# Mutating a minibinder against a YbaB/EbfC family protein

The starting design is a 73-residue minibinder that lays one strand alongside a strand of its target, a YbaB/EbfC DNA-binding family protein from Pilimelia, and rests two helices on the neighboring nonpolar surface.

Target sequence: MTLTGATRDGAAWDGAGDGGARGGAAHGGDVDEAWLEEAAARYRRIGQLRARLDRAAHEIEVTVRSPDELVEVRVTAAGAIVDVCLAAGACARPVTELATSIKVAVGSAIDGAQWARRKIERDLFVDYETLTPHPTASRDPR

Starting design: PEWERLPRFVRLPDADPDSDAARLLWSSREGILVLVAPGGYVAVDGPEDVDPVDRFVELLESGAIDLERLFRR

Co-folded model of the target and the binder:
């Protein structure tokens, strides 16, 4: 069992303040180090947002019924099917008709999941945009 | 029921004892599909690399699942 979950972010690159960057970049080292730290922070933030999206997409569910009401499908916003229910009348249906009803319900549920996922993404993207200004835009010479 | 003993099984929805519905459940990690119905259940292999609903439809179309028996209490 690895407890290395703690080694993913916080400890991996903290050595930047010690020695390597100090000696090699005397006339540009502080700018390079600050730029690298900011880039690393942005990368970690993107990863955190993607993790939040993934968690939210697995928690929010959409439920759809086939038009004949014999099949009900529940999916997560990530598109994972969580539940498929068949009403009792399904056993009186020719198998090919039941199979079609299942496929229709699944397709509709996936469409609903895509809509739900897009909503989650928009909500998270708005929060990120409003909280993270462009710190390097005024200093980029391009 | 036997499906409750499966490790890492996807959480089952709340059962309604008055429901006449059947429910399809599966675990990608354990490679199993379970159809739970008022008259019992059937458990079959559900390979991780196969969509569980596609697998279920294949089993329905092949006649491997006796739906009438499973819906009869």
């Amino acid at each position: 069992m690895t407890l290395t979950g703690a080694t993913r972010d916080g400890a991996a690159w903290d050595g930047a303040g010690d020695g390597g960057a100090r000696g090699g970049a005397a006339h540009g080292g502080d700018v390079d180090e600050a730029w690298l730290e900011e880039a690393a922070a942005r990368y970690r933030r993107i990863g955190q947002l993607r993790a939040r999206l993934d968690r939210a997409a697995h928690e929010i569910e959409v439920t759809v019924r086939s038009p004949d009401e014999l099949v009900e499908v529940r999916v997560t916003a990530a598109g994972a099917i969580v539940d498929v229910c068949l009403a009792a009348g399904a056993c009186a249906r020719p198998v090919t008709e039941l199979a079609t009803s299942i496929k229709v319900a699944v397709g509709s549920a996936i469409d609903g999941a895509q809509w739900a996922r897009r909503k989650i993404e928009r909500d998270l993207f708005v929060d990120y945009e409003t909280l993270t200004p462009h710190p390097t835009a005024s200093r980029d010479p391009r | 029921p036997e499906w409750e003993r499966l490790p890492r099984f996807v959480r089952l929805p709340d059962a309604d004892p008055d429901s006449d519905a059947a429910r399809l459940l599966w675990s990608s990690r354990e490679g199993i599909l379970v159809l739970v119905a008022p008259g019992g259940y059937v458990a079959v292999d559900g390979p991780e690399d196969v969509d569980p609903v596609d697998r279920f439809v294949e089993l329905l179309e092949s006649g491997a699942i006796d739906l009438e028996r499973l819906f009869r209490r």

Residues are the binder's unless marked as the target's. A22 and L24 form backbone hydrogen bonds with target L86 and V84, while R23 makes a salt bridge with target D83. F56, V57 and L60 in the first helix, and L67 and F71 in the second, supply hydrophobic packing. All structures and effects on binding are a computational model's estimates, not measurements.

Each mutant is made from, and compared with, the best design so far, called the incumbent.

1. Is A22T with V57E bad news for binding? Yes, the prediction is very bad news. A22 hydrogen-bonds to target L86 and V57 rests on target I102, but the mutant cannot be placed reliably. A charge against isoleucine is plausibly costly, though the two mutations are not tested separately.

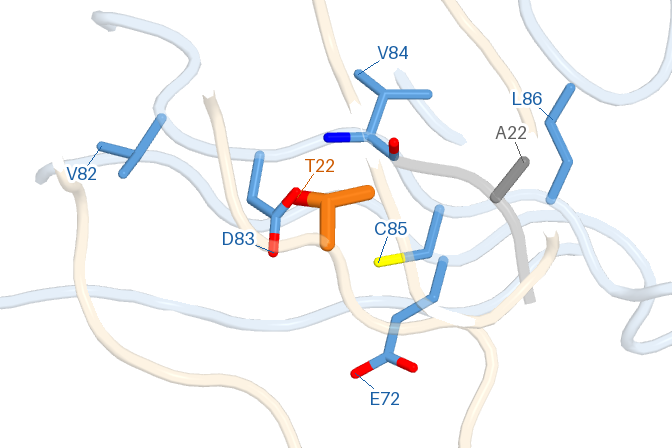
A22T, overlaid on the earlier pose near target V84, C85 and L86, with the old side chain gray, the new one orange and target residues blue. Here and below, any dashes link polar atoms that lie close in one sampled model; some don't hold up in repeat predictions, and the text doesn't count them.

2. Is R23K with L24F likely to hurt the interaction? Yes, it is predicted to hurt badly. R23 pairs with target D83 and L24 lies against target V84; afterward, no convincing arrangement emerges. Charge and hydrophobicity are conserved, which suggests that side-chain shape matters on this strand.

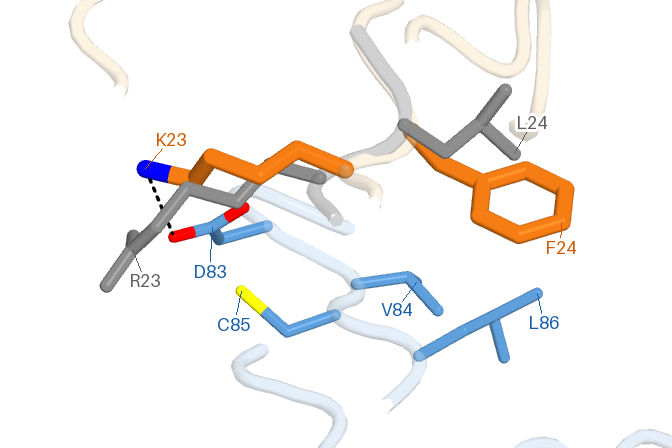
R23K and L24F beside target D83, V84, C85 and L86.

3. How does W26I with F56M fare against the incumbent? It fares far worse in the model. Position 26 lets go of target I81 and V82, while position 56 keeps target I102 but loses target L86. L60 also leaves target L98, although V57 gains target K103. The smaller replacements may fill this surface less well than aromatic rings.

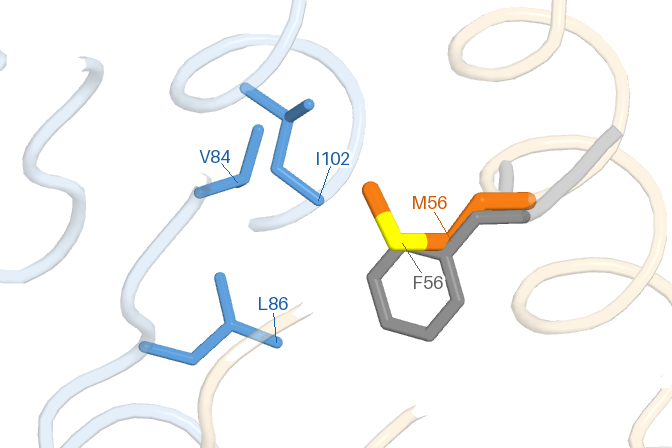
F56M near target V84, L86 and I102.

4. Are L24Y, L67I, E68L and F71M bad news for binding? Yes, predicted binding is much poorer. The original residues touch target V84 and the patch from target L86 to C91. The mutant has no dependable placement, so the damage cannot be traced to a particular contact.

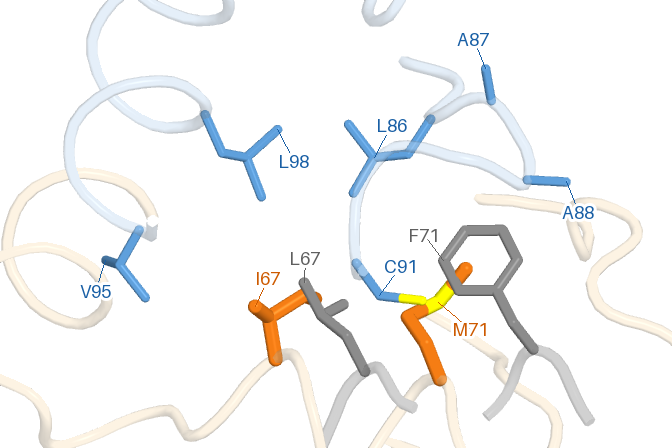
F71M and L67I near target L86, A88, C91 and L98.

5. Is E4N with V57I likely to hurt the interaction? No, it is expected to help, and this mutant becomes the incumbent. Position 4 has no lasting target contact either way. I57 keeps target I102 and adds target K103, perhaps because its extra carbon reaches the lysine's nonpolar stem, though a contribution from E4N remains possible.

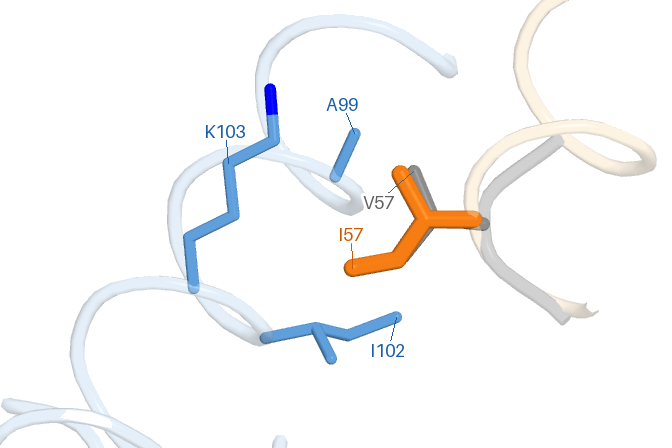
V57I beside target A99, I102 and K103.

6. How does A21S with L67K compare with the incumbent? It is predicted to fare far worse. A21 grazes target L86 and L67 covers target C91, whereas the mutant finds no clear position. Both mutations add polarity beside nonpolar residues, a likely mismatch.

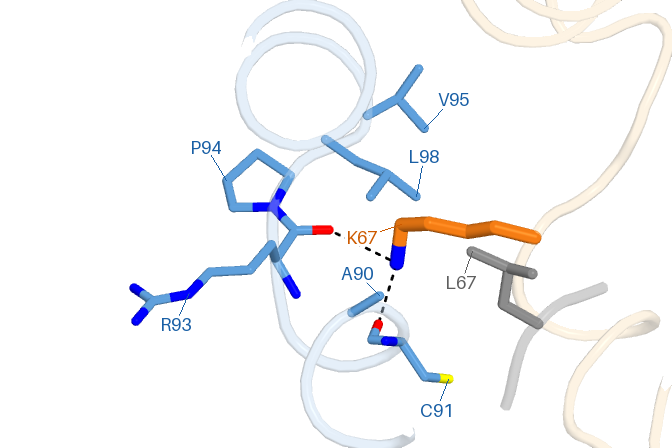
L67K near target C91, V95 and L98.

7. Are E2P, V10S, A43R and V44A bad news for binding? No, the model makes them good news, and all four join the incumbent. None of these positions touches the target steadily beforehand, and afterward S10 only brushes target V82. The contacts do not explain the gain.

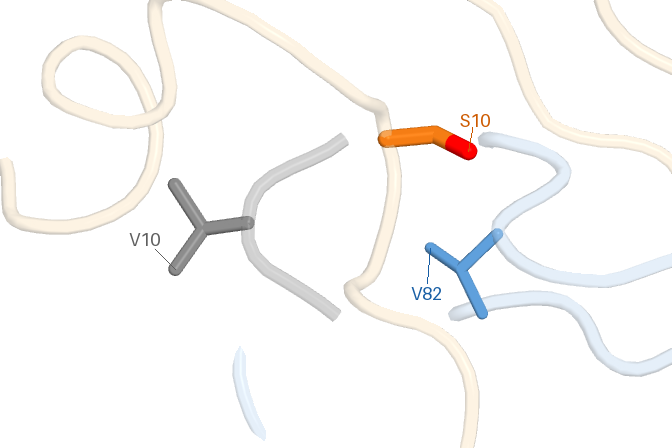
V10S near target V82, with the old binder overlaid on the new pose.

8. Are A22I, F56V, L67I and E68K likely to hurt the interaction? Yes, the predicted harm is large. I22 keeps the backbone bond to target L86, and I67 and K68 both lie on target C91, but V56 loses target L86 and I102. New contacts from I57 to target A99 and E61 to target V95 apparently cannot compensate for the combined changes.

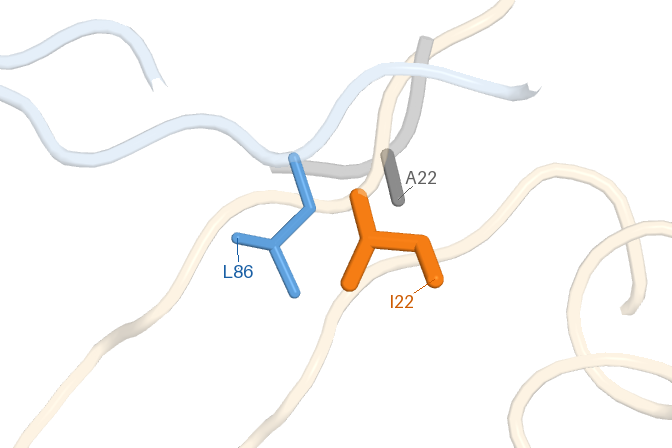
A22I beside target L86.

9. How does the mutant with A22E, F56E, L67F and E68K fare? Its computed showing is far worse, with no credible docking. F56 had lain against target L86 and I102, where a carboxylate should be unwelcome, but the changes on the strand and beside target C91 may also matter.

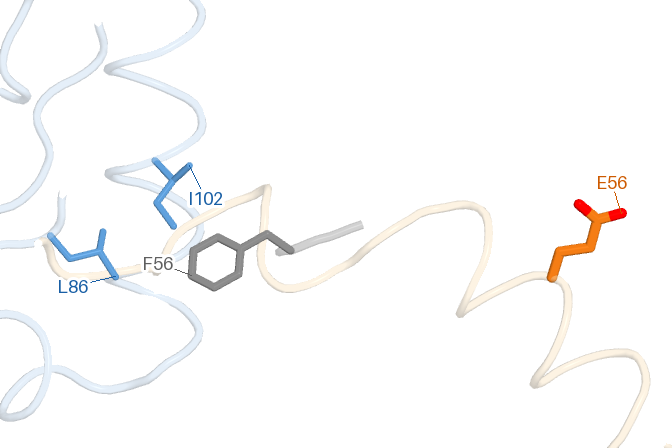
F56E, overlaid on the earlier pose near target L86 and I102.

10. Are A21T, A22F, L24F and L60R bad news for binding? Yes, very bad news in the model. Neither the strand pairing with target V84 and L86 nor the contact of position 60 with target L98 can be established any longer. Crowding on the strand and a charge against leucine are both plausible causes.

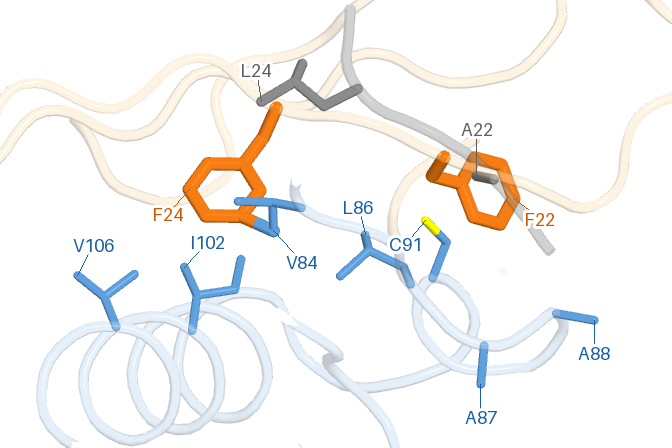
A22F and L24F near target V84, L86 and I102.

11. Would R23Q, I57M, E68S and F71M hurt the interaction? Yes, severely, according to the prediction, which yields no trustworthy complex. Glutamine cannot reproduce the salt bridge to target D83, and flexible methionines may be poor substitutes for I57 on target I102 and F71 on target L86.

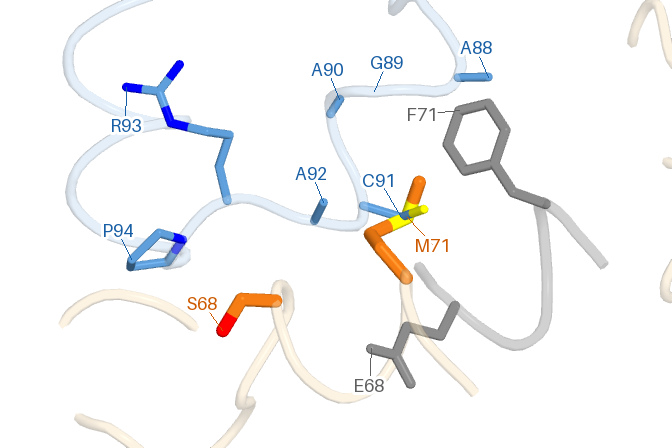
F71M and E68S, overlaid on the earlier pose near target A88, A90 and C91.

12. How do R23S, E61K, L67F and F71V fare together? They fare far worse in the model, and the binder's position becomes uncertain. The mutations remove the charge facing target D83, reverse the one beside target A99 and reshape the packing around target C91. Any of these could contribute.

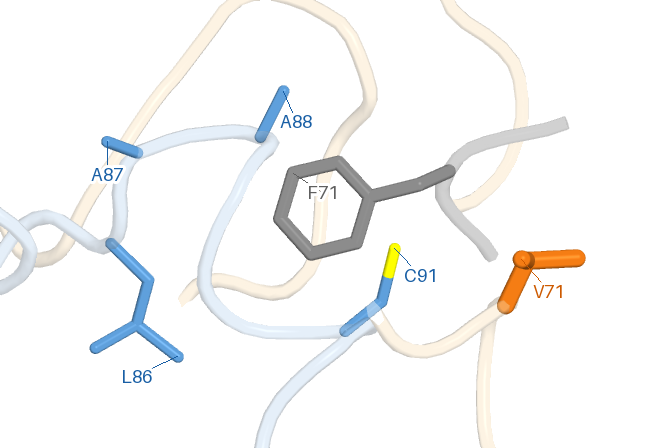
F71V, overlaid on the earlier pose near target L86, A87, A88 and C91.

13. Is S10T with F71T bad news for binding? Yes, predicted binding falls sharply. T10 loses a faint touch on target V82, and T71 gives up target L86, A87, A88 and C91. D20 now meets target A88, and A22 and L35 rest on target L86, but this seems a poor exchange for the lost contacts.

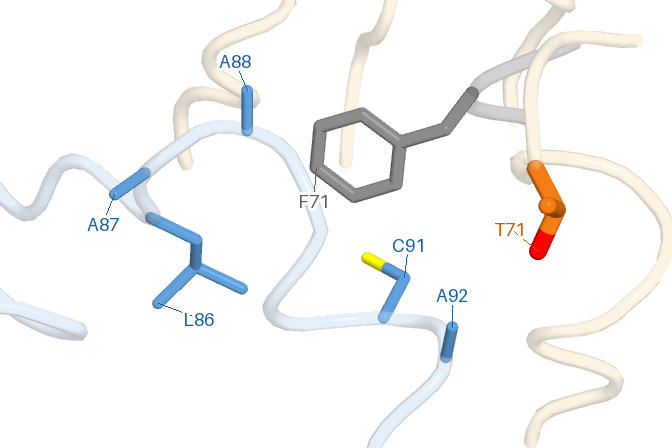
F71T near target L86, A87, A88 and C91.

14. Is R8D with D18P likely to hurt the interaction? Yes, it is predicted to hurt, though not drastically. Neither loop position holds the target before or after, so direct contacts offer no explanation.

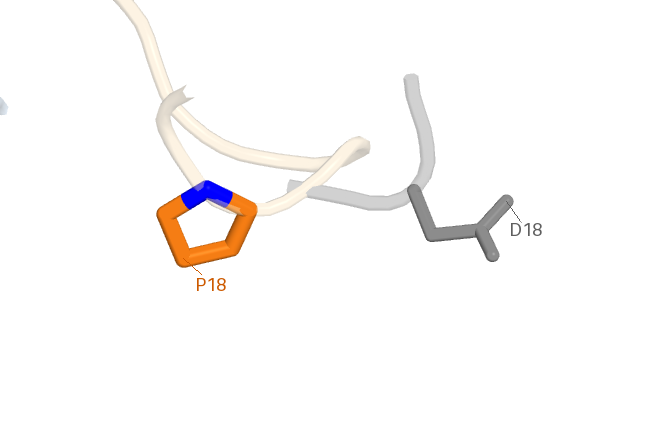
D18P, with the old binder overlaid on the new pose and no target residue near enough to draw.

15. How does the mutant with W3Y, R11Q, I57N and E68Q fare? It is modelled as far worse, without a reliable fit. In the incumbent, W3 rests on target H58, R11 forms a salt bridge with target E61, and I57 meets target I102 and K103. Losing charge pairing and nonpolar surface together may be the trouble.

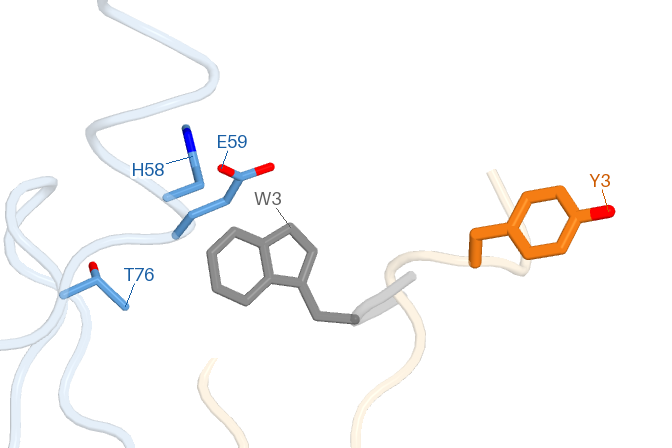
W3Y, overlaid on the earlier pose near target H58, E59 and T76.

16. Are F56W, I57F, E61R and F71Y bad news for binding? Yes, the expected loss is large, and no clear binding mode remains. The original side chains cover target residues including L86, A99 and I102. Every replacement is bigger, so together they may overfill the interface.

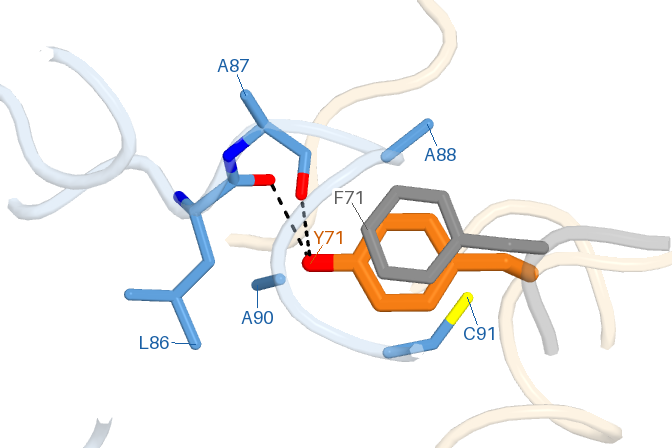
F71Y near target L86, A87, A88 and C91.

17. Would W3Y, S10A, R23Y and L67F hurt the interaction? Yes, the model expects serious harm and cannot settle on a placement. Tyrosine lacks the charge that R23 offers target D83, while the side chains facing target H58 and C91 also change shape, leaving the cause unresolved.

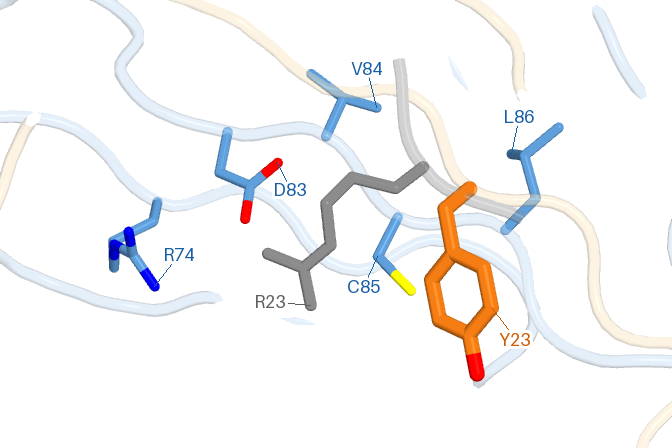
R23Y beside target R74, D83 and C85.

18. How does R11H with R23E compare with the incumbent? It is predicted to fare far worse, with no well-defined complex. The arginines had formed salt bridges with target E61 and D83. Histidine is mostly neutral and glutamate should repel aspartate, so nearby target R74 apparently does not make this a good place to shed positive charge.

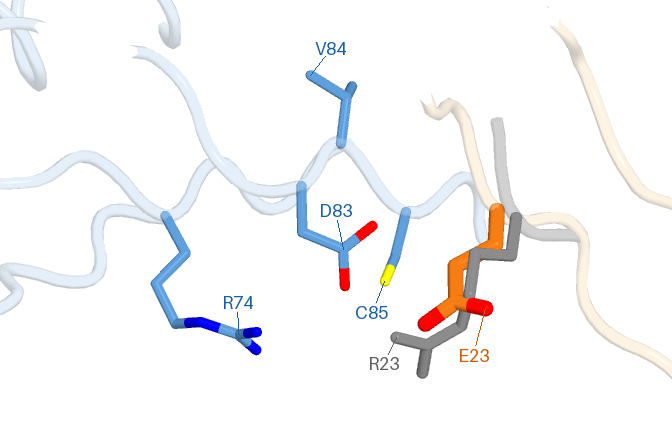
R23E beside target R74, D83, V84 and C85.

19. Are R23F, L24I, I57T and E61Q bad news for binding? Yes, predicted binding is far poorer, and the docking is unreliable. The charged partner of target D83 disappears, and the side chains facing target V84, I102 and A99 all change, so no single mutation can be blamed.

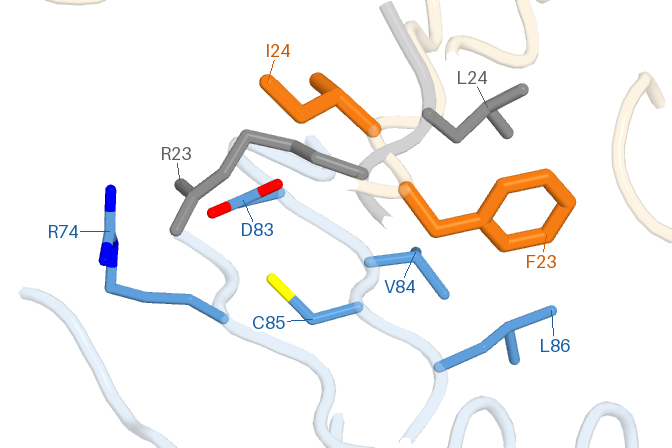
R23F and L24I near target R74, D83, V84 and C85.

The best design is mutant 7, which carries E2P, E4N, V10S, A43R, V44A and V57I. It is predicted to bind far better than the start, with a confidently modelled interface.

Final design: PPWNRLPRFSRLPDADPDSDAARLLWSSREGILVLVAPGGYVRADGPEDVDPVDRFIELLESGAIDLERLFRR

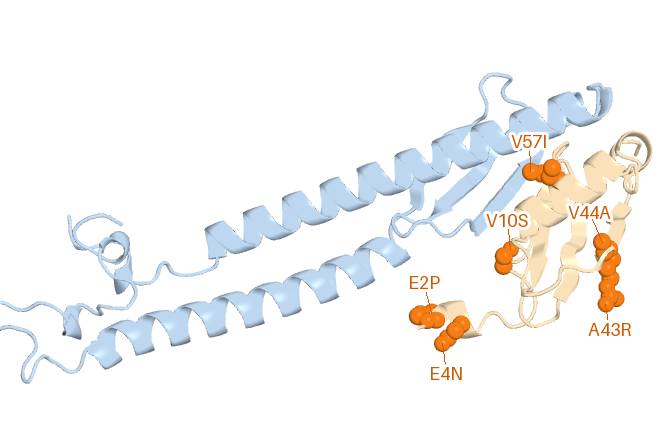
The final complex, with the target pale blue, the binder pale orange and side chains that differ from the start as orange spheres.

The predictions favor a binder whose strand pairs with target L86 and V84 through A22 and L24, with arginine at 23 facing target D83 and W26 on target I81. Loop residues W3 and R11 extend the interface to target H58 and E61. On the helices, they favor phenylalanines at 56 and 71 around target L86, isoleucine at 57 against target I102 and K103, and leucines at 60 and 67 on target L98 and C91, with E61 resting on target A99.

Because mutations always come in groups, these individual preferences are inferences. The predictions disfavor combinations that remove the interface arginines, put polar or charged groups on the nonpolar patch, shrink its aromatic partners, or add much bulk to the strand and helices.